# Side-chain chemistry at the interface of a nanobody and a HAD family hydrolase

A surface that mixes acidic groups, hydroxyls and nonpolar side chains poses a chemical problem: a binder must cover the nonpolar patches while compensating any polar group that it strips of water. The site examined here, on a HAD family hydrolase from Gammaproteobacteria, was such a surface, and the binder was a 119-residue nanobody.

Target sequence, possibly one domain of the protein: MSYLDDEIIEYFKKNNTEITTLTKIKHDLMVEKMSQSIPFSVTNIAWSLLKNSIYLGIATSKTSMDALVEKIKLTTESDVIIIGDTTDDAYSIGIKHLSPALGIFSTIPQHTYITQESLDWIAGISFEGYIYFSKL

Starting nanobody: QLQLVESGGGLVQPGGSLRLSCEASGFTISDYDMGWYRQAPGKQRELVAFISLSGSIRYADSVKGRFTISRDNAKNTVYLQMNSLRPEDTAIYYCAAHDFENGDGEIYWGKGTPVTVSS

Predicted complex (target, then binder):
């Protein structure tokens, strides 16, 4: 929803966190690449079908959220892409801003995915709050 | 002082129904996104139903078609109608208010109301 996207952008402005919105073309290409490479069930990634998936816990747990942030930081030092199924826009954010960014996205009632253009790995925070990470 | 107070929980047989209520005081629910979470024994708290301040609604896949969230702004109350209850729905159910504008995605929690689904 554009309402949610406006609130996300305003929140990050107030907190001096730089984020960029992907162009529609880049966003659509990323979604297409994900749909071709990753098994989905009805509304979410079918994590049980990903051989290398791990469960990291629930988003209402700070320990679980910290584990997700740490896992991503161990995997990459480059910008990450955040894509939600309710937010209209996809976002790119620097790894140094990952923790506060995921803090906000985890409160949005959606399936949120975190990855990179290469799609070598993907993380997810489900609507219910379940946290997964998988090498692809 | 901001408060959320849930009621309506209890013991019910599988296939039964319960209606949970969450009355807010100290704030106006129409200014917030509202949700129902649940926490089963030994598990973490999960979101099951959500209603935005604009009226958009979403459910967890595990409760779609069985649970209905609604809001009565005049009574400052949020409801969760739970039908076709199953043993796996056994949990403490929490009402929550989501505040984007005044915090880092802060969630205000009720005390919870226990629901037990057992024959």
């Amino acid at each position: 929803m554009s309402y949610l996207d406006d609130e996300i952008i305003e929140y990050f402005k107030k907190n001096n966190t730089e984020i960029t919105t992907l162009t529609k073309i880049k966003h659509d290409l990323m979604v297409e690449k994900m749909s071709q490479s990753i098994p989905f069930s009805v509304t979410n990634i079918a994590w049980s079908l990903l051989k290398n998936s791990i469960y990291l816990g629930i988003a209402t747990s700070k320990t679980s959220m910290d584990a997700l942030v740490e896992k991503i930081k161990l995997t990459t030092e480059s910008d990450v892409i955040i894509i939600g199924d309710t937010t209209d826009d996809a976002y790119s954010i620097g790894i140094k801003h990952l923790s506060p960014a995921l803090g906000i996205f985890s409160t949005i009632p959606q399936h949120t995915y975190i990855t990179q253009e290469s799609l070598d790995w993907i993380a997810g925070i489900s609507f219910e709050g379940y946290i997964y990470f998988s090498k692809l | 002082q901001l408060q959320l107070v849930e009621s309506g929980g209890g013991l019910v047989q599988p296939g039964g129904s319960l209606r949970l209520s969450c009355e807010a005081s100290g704030f106006t629910i129409s200014d917030y996104d509202m949700g129902w979470y649940r926490q089963a024994p030994g598990k973490q708290r999960e979101l099951v139903a959500f209603i935005s301040l604009s009226g958009s609604i979403r459910y967890a896949d595990s409760v779609k078609g069985r649970f209905t969230i609604s809001r009565d702004n005049a009574k400052n109350t949020v409801y969760l109608q739970m039908n076709s209850l199953r043993p796996e729905d056994t949990a403490i159910y929490y009402c929550a208010a989501h505040d984007f504008e005044n915090g880092d995605g802060e969630i205000y929690w009720g005390k919870g109301t226990p629901v037990t689904v057992s024959s």

All structures and effects on binding were computed, not measured, and may be mistaken. Numbering runs sequentially along each chain and follows no antibody scheme. A script chose the mutations, and each trial was compared with its parent, the best design up to that point.

In the starting model, the binder's framework residues L47 and A60 lay against target F127 and E128. Among the binder's complementarity-determining regions (CDRs), CDR2 reached target Y3, D85, T86, P109, H111 and F127, while CDR3 met E7 and I108.

## Trial 1: G105→L

G105→L on the binder raised predicted binding above that of the starting design. This CDR3 glycine had only grazed target I104 and T107, whereas leucine rested against Y11 and I104, probably covering nonpolar helical surface that glycine could not. Binder R58 lost a hydrogen bond to the backbone of target P109. The variant became the parent.

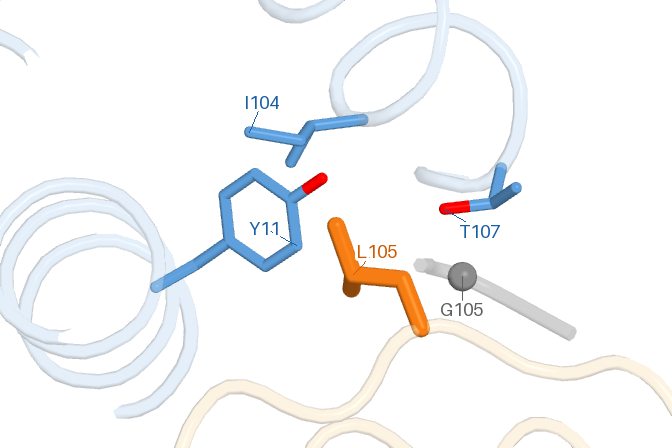
G105→L, with the old residue in gray, the new in orange and target Y11, I104 and T107 in blue. In every panel, a dashed line is a polar contact in that particular model; the text goes by what most predictions agree on, which may be fewer bonds.

## Trial 2: F100→K + E101→Y

Set against the parent, the F100→K + E101→Y variant was far superior in modelled binding. In CDR3, phenylalanine had lain against target E7, T107 and I108; lysine formed a salt bridge with E7 and a hydrogen bond to the T107 backbone. Tyrosine only brushed target E7 and K14, but replaced a negative charge near E7.

A better charge match was the likely explanation, although neither mutation was isolated. Elsewhere, binder D33 came close to target E7, and binder R58 regained its bond to P109 while losing one to H111. Both mutations were carried forward.

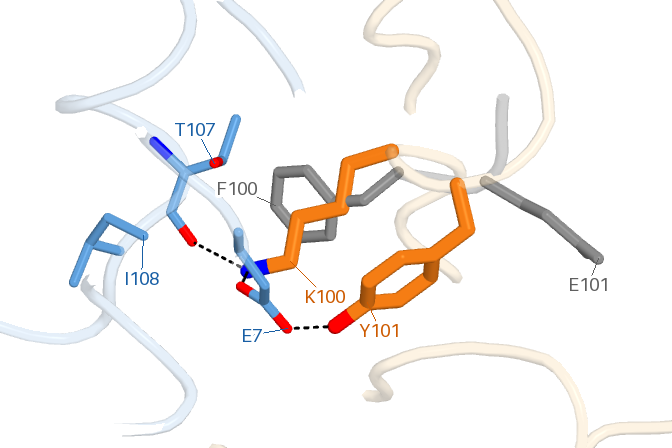
F100→K + E101→Y near target E7, T107 and I108, with the old binder laid onto the new pose.

## Trial 3: R58→A + L105→Y

In the model, R58→A + L105→Y appeared to leave the binder far worse at binding. The CDR2 arginine had made a salt bridge with target D85 and hydrogen bonds to T86 and the P109 backbone; alanine offered only nonpolar contact with P109 and F127. In CDR3, tyrosine kept leucine's contacts with target G103, I104 and T107 but lost Y11. The missing polar bonds were a plausible cause, though either mutation could have contributed, and neither was kept.

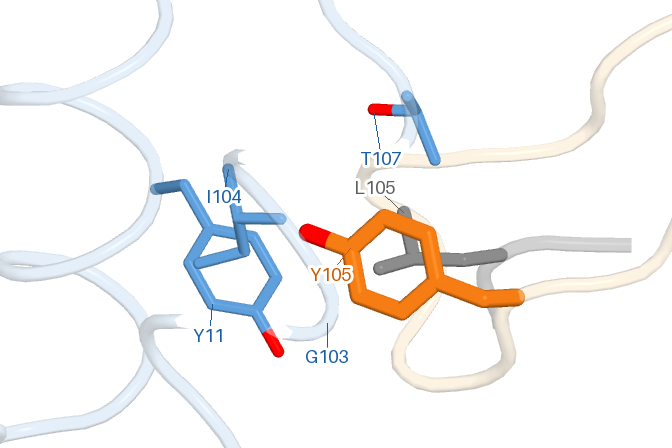
L105→Y beside target Y11, G103, I104 and T107.

## Trial 4: S56→Y

With S56→Y in place, the binder was predicted to outperform the parent. This CDR2 serine had scarcely reached target Y3, while tyrosine settled against T86 and P109. The larger side chain presumably extended the patch already engaged by binder R58, and the variant became the new parent.

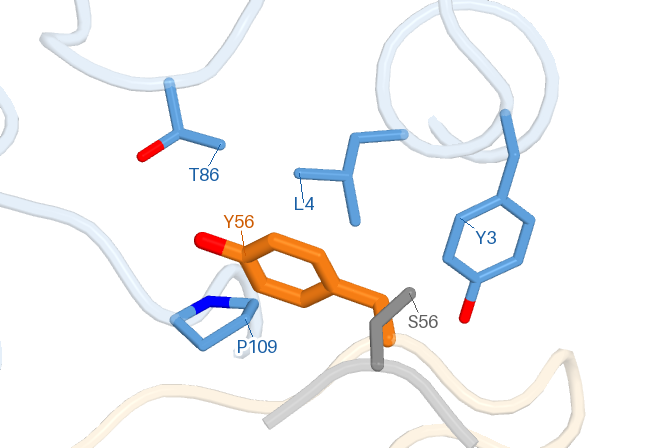
S56→Y beside target Y3, L4, T86 and P109.

## Trial 5: D33→G

Checked in silico, D33→G looked like a downgrade and was discarded. The CDR1 aspartate had sat near the like charge of target E7, and glycine made no lasting contact. Relieving that repulsion might have been expected to help. Binder L105 lost target G103, but binder Y56 and K100 gained L4 and Y11, respectively, so the contacts gave no clear explanation.

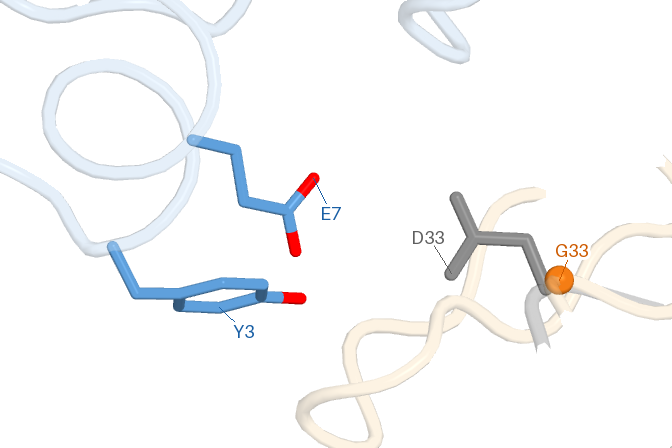
D33→G near target Y3 and E7.

## Trial 6: R58→F + I107→S

R58→F + I107→S sent predicted binding far below the parent's. The variant could not be placed reliably on the target, so its contacts were unknown. Phenylalanine could not supply arginine's bonds to target D85, T86 and P109, and serine shortened a CDR3 side chain that had leaned on target T60. Either loss might have mattered, and the parent stood.

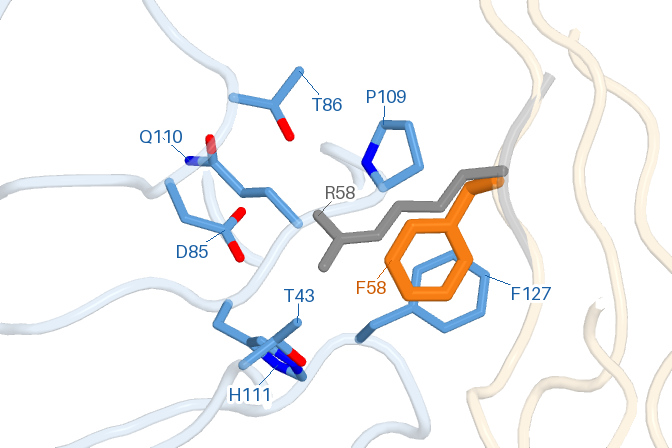
R58→F laid onto the earlier pose, near target D85, T86, P109 and F127.

## Trial 7: Y56→F

Compared with the parent, the Y56→F variant was far inferior in computed binding. The tyrosine had covered target T86 and P109, and removing only its hydroxyl left no dependable model of the complex. Serine and tyrosine had both supported a defined complex, suggesting that polarity helped here, but no hydrogen bond to the target accounted for so large an effect. Tyrosine stayed.

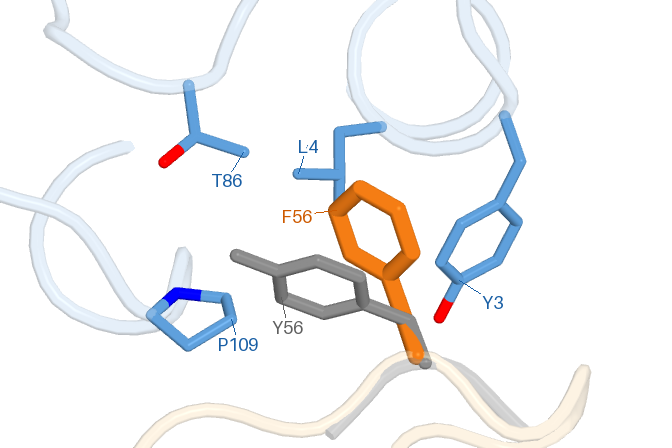
Y56→F laid onto the earlier pose, near target Y3, L4, T86 and P109.

## Trial 8: S52→Y + K100→P

As modelled, S52→Y + K100→P left the binder much poorer at binding, and its placement became uncertain. In the parent, S52 of CDR2 hydrogen-bonded to target Y3, and binder K100 paired with target E7. Tyrosine may have crowded the first site, while proline removed the charge and may have distorted CDR3. The two effects could not be separated, and both mutations were dropped.

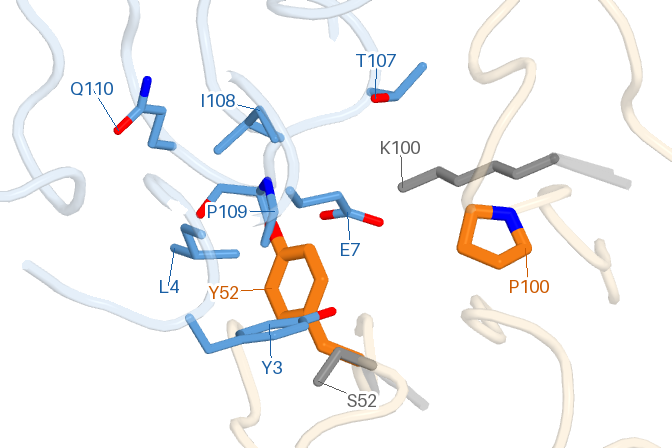
S52→Y + K100→P laid onto the earlier pose, near target Y3, E7, T107 and P109.

## Trial 9: I57→T

Carrying I57→T, the binder roughly matched the parent in predicted binding. Although this CDR2 position lay between two interface residues, neither side chain held a steady contact with the target, which probably explained the tolerance. The parent was retained.

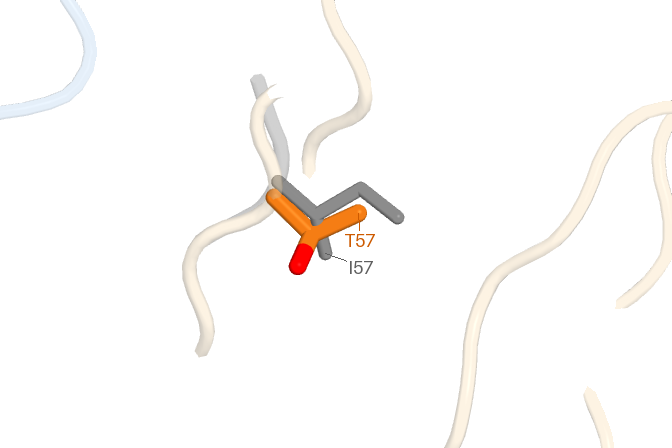
I57→T, with no target residue close enough to be drawn.

## Trial 10: L53→M + Y59→F

In silico, L53→M + Y59→F made little difference. Both CDR2 positions were peripheral: before and after mutation, residue 53 only skimmed target Y3, and residue 59 target F127. Conservative exchanges there apparently had little to gain or lose, and were not adopted.

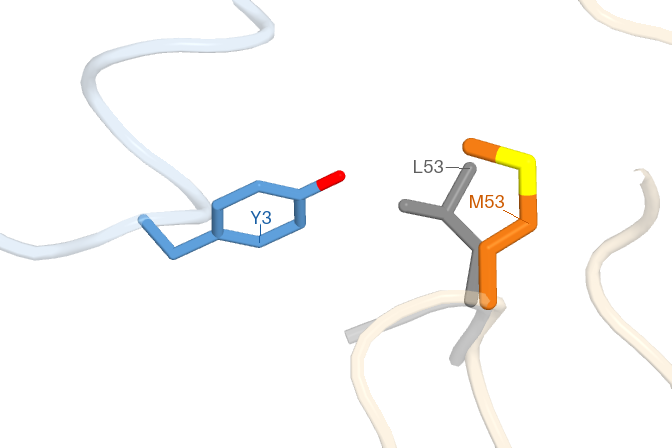
L53→M beside target Y3.

## Trial 11: R58→H

R58→H on the binder lowered predicted binding sharply, and no trustworthy arrangement of the complex emerged. Histidine is shorter than arginine and mostly uncharged at neutral pH, so it was probably unable to maintain the salt bridge to target D85 while reaching T86 and P109. Arginine was kept.

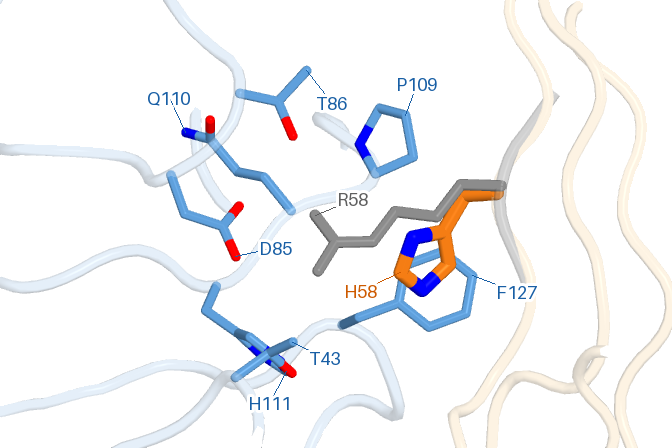
R58→H laid onto the earlier pose, near target D85, T86, P109 and F127.

## Trial 12: R58→S

Against the parent, the R58→S variant was computed to be greatly inferior and was rejected. Its position on the target was unresolved. Serine can form hydrogen bonds, but it presumably lacked the reach and charge with which arginine engaged target D85, T86 and P109.

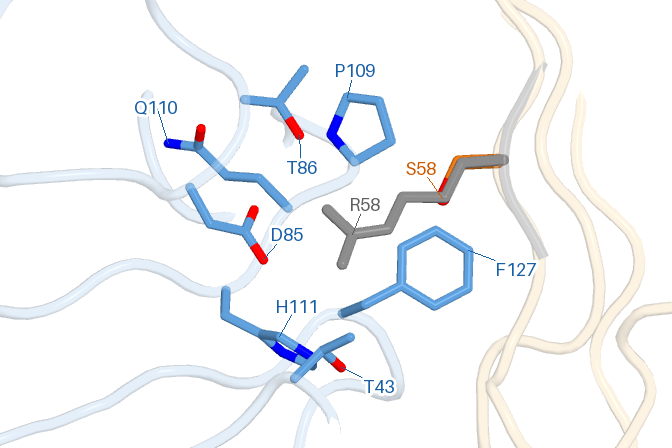
R58→S laid onto the earlier pose, near target D85, T86, P109 and F127.

## Trial 13: S52→T + I107→V

In the model, S52→T + I107→V appeared to leave binding no better or worse. In CDR2, threonine exchanged serine's hydrogen bond and contact with target Y3 for contact with P109. In CDR3, the shorter valine no longer held target T60, while binder K100 gained a hydrogen bond to target T107. The lost contacts were perhaps minor or offset by the new ones, and the parent remained.

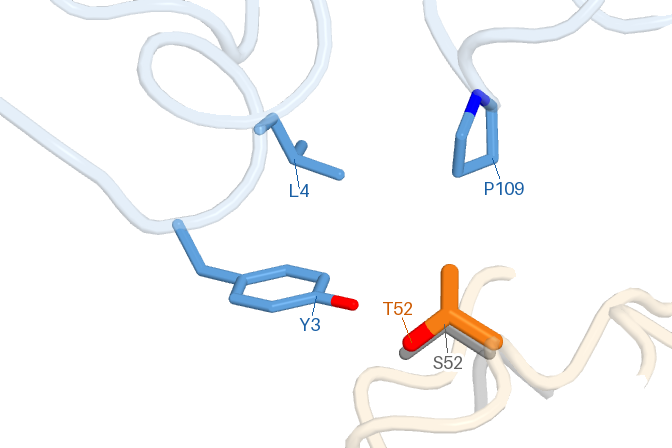
S52→T beside target Y3, L4 and P109.

## Trial 14: R58→M

With R58→M in place, the binder was predicted to underperform the parent by a wide margin, and no reliable complex was obtained. Methionine is long and flexible enough that it might have lain along target F127, but it cannot form a salt bridge with D85. Length alone thus seemed insufficient, and the mutation was discarded.

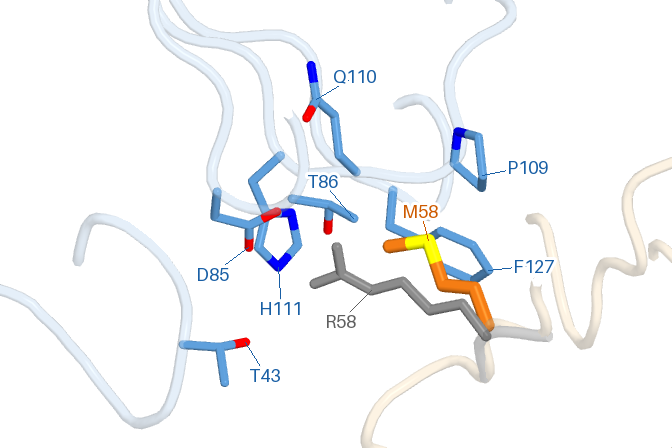
R58→M laid onto the earlier pose, near target D85, T86, P109 and F127.

## Trial 15: D33→L + R58→V

Assessed computationally, D33→L + R58→V looked like a severe downgrade, with no well-defined placement. Leucine removed the CDR1 charge near target E7, and valine removed the group that bonded to target D85, T86 and P109. The single mutations at binder position 58 suggested that valine could suffice to explain the result; leucine's share was unknown. Neither was kept.

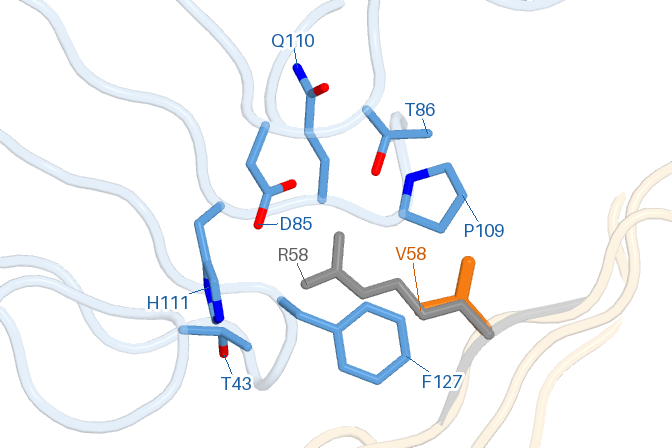
R58→V laid onto the earlier pose, near target D85, T86, P109 and F127.

## Trial 16: R58→K

R58→K reduced predicted binding, though less drastically than the uncharged replacements. Lysine preserved the salt bridge with target D85, the hydrogen bonds to T86 and the P109 backbone, and the contact with F127, supporting the importance of positive charge. Its contacts did not explain the shortfall. Arginine's flat guanidinium group may have offered better bonding geometry, and binder Y37 also lost contact with target T60. The parent stood.

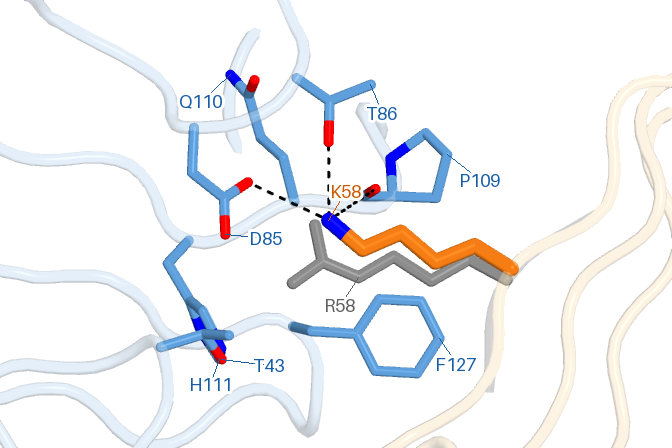
R58→K among target D85, T86, P109 and F127.

## Trial 17: F50→D + S54→D

Set beside the parent, the F50→D + S54→D variant was far inferior in predicted binding and could not be positioned with confidence. In CDR2, F50 had covered target P109 and F127, and S54 had touched target Y3. Burying a carboxylate against nonpolar rings would probably be costly, but the trial did not distinguish the two aspartates. Both were rejected.

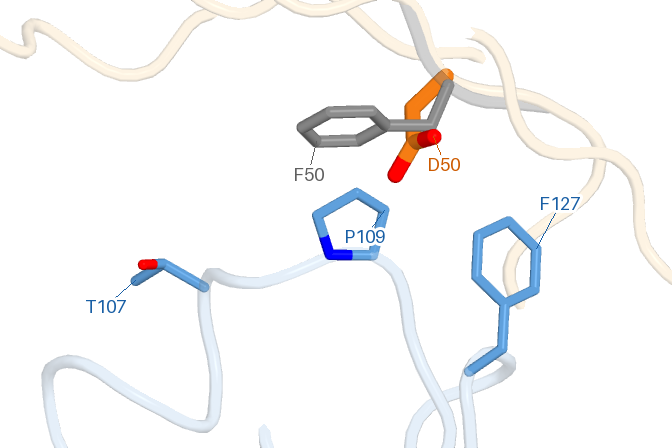
F50→D laid onto the earlier pose, near target T107, P109 and F127.

## Trial 18: R58→F

In the model, R58→F alone left the binder far worse at binding, without a credible placement. The loss seen in trial 6 therefore did not require I107→S. An aromatic ring near target F127 apparently could not replace arginine's bonds to D85, T86 and P109, and the parent was unchanged.

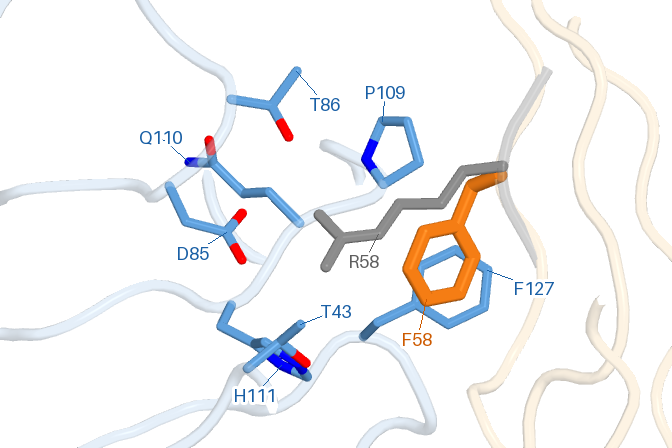
R58→F alone laid onto the earlier pose, near target D85, T86, P109 and F127.

## The final design: S56→Y + F100→K + E101→Y + G105→L

The best design was that of trial 4, which also carried the mutations of trials 1 and 2. It was predicted to bind far better than the starting nanobody, and its interface was modelled with confidence.

Final sequence: QLQLVESGGGLVQPGGSLRLSCEASGFTISDYDMGWYRQAPGKQRELVAFISLSGYIRYADSVKGRFTISRDNAKNTVYLQMNSLRPEDTAIYYCAAHDKYNGDLEIYWGKGTPVTVSS

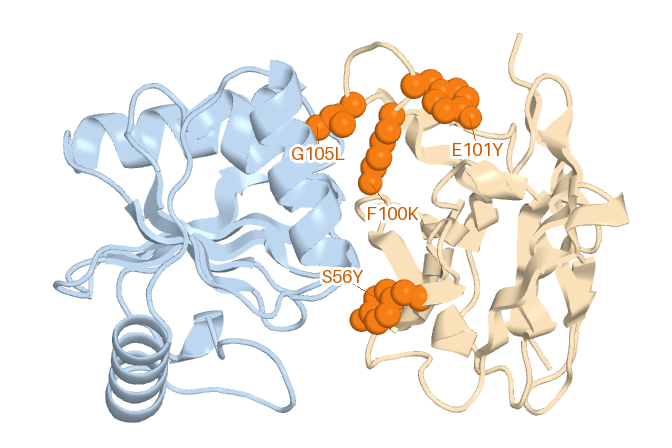
The final complex, with the target in pale blue, the binder in pale orange and the side chains that differ from the start as orange spheres.

The predictions most consistently favored arginine at binder position 58, facing target D85, T86 and the P109 backbone. Beside it, they favored tyrosine at 56 over serine or phenylalanine, with binder F50 covering target P109 and F127. In CDR3, they favored nonpolar leucine at 105 against target Y11 and I104, and positively charged lysine at 100 opposite target E7, introduced together with tyrosine at 101. The binder's framework supplied further contacts that were never varied, including Q44 with target Y55, E46 with Y130, L47 with E128 and D61 with T43.

Modest changes at binder positions 52, 53, 57, 59 and 107 were tolerated without predicted benefit. The models argued against replacing R58, especially with an uncharged residue, against removing the Y56 hydroxyl and against glycine at 33. On the evidence of paired mutations only, they also disfavored aspartates at 50 and 54, and tyrosine at 52 combined with proline at 100.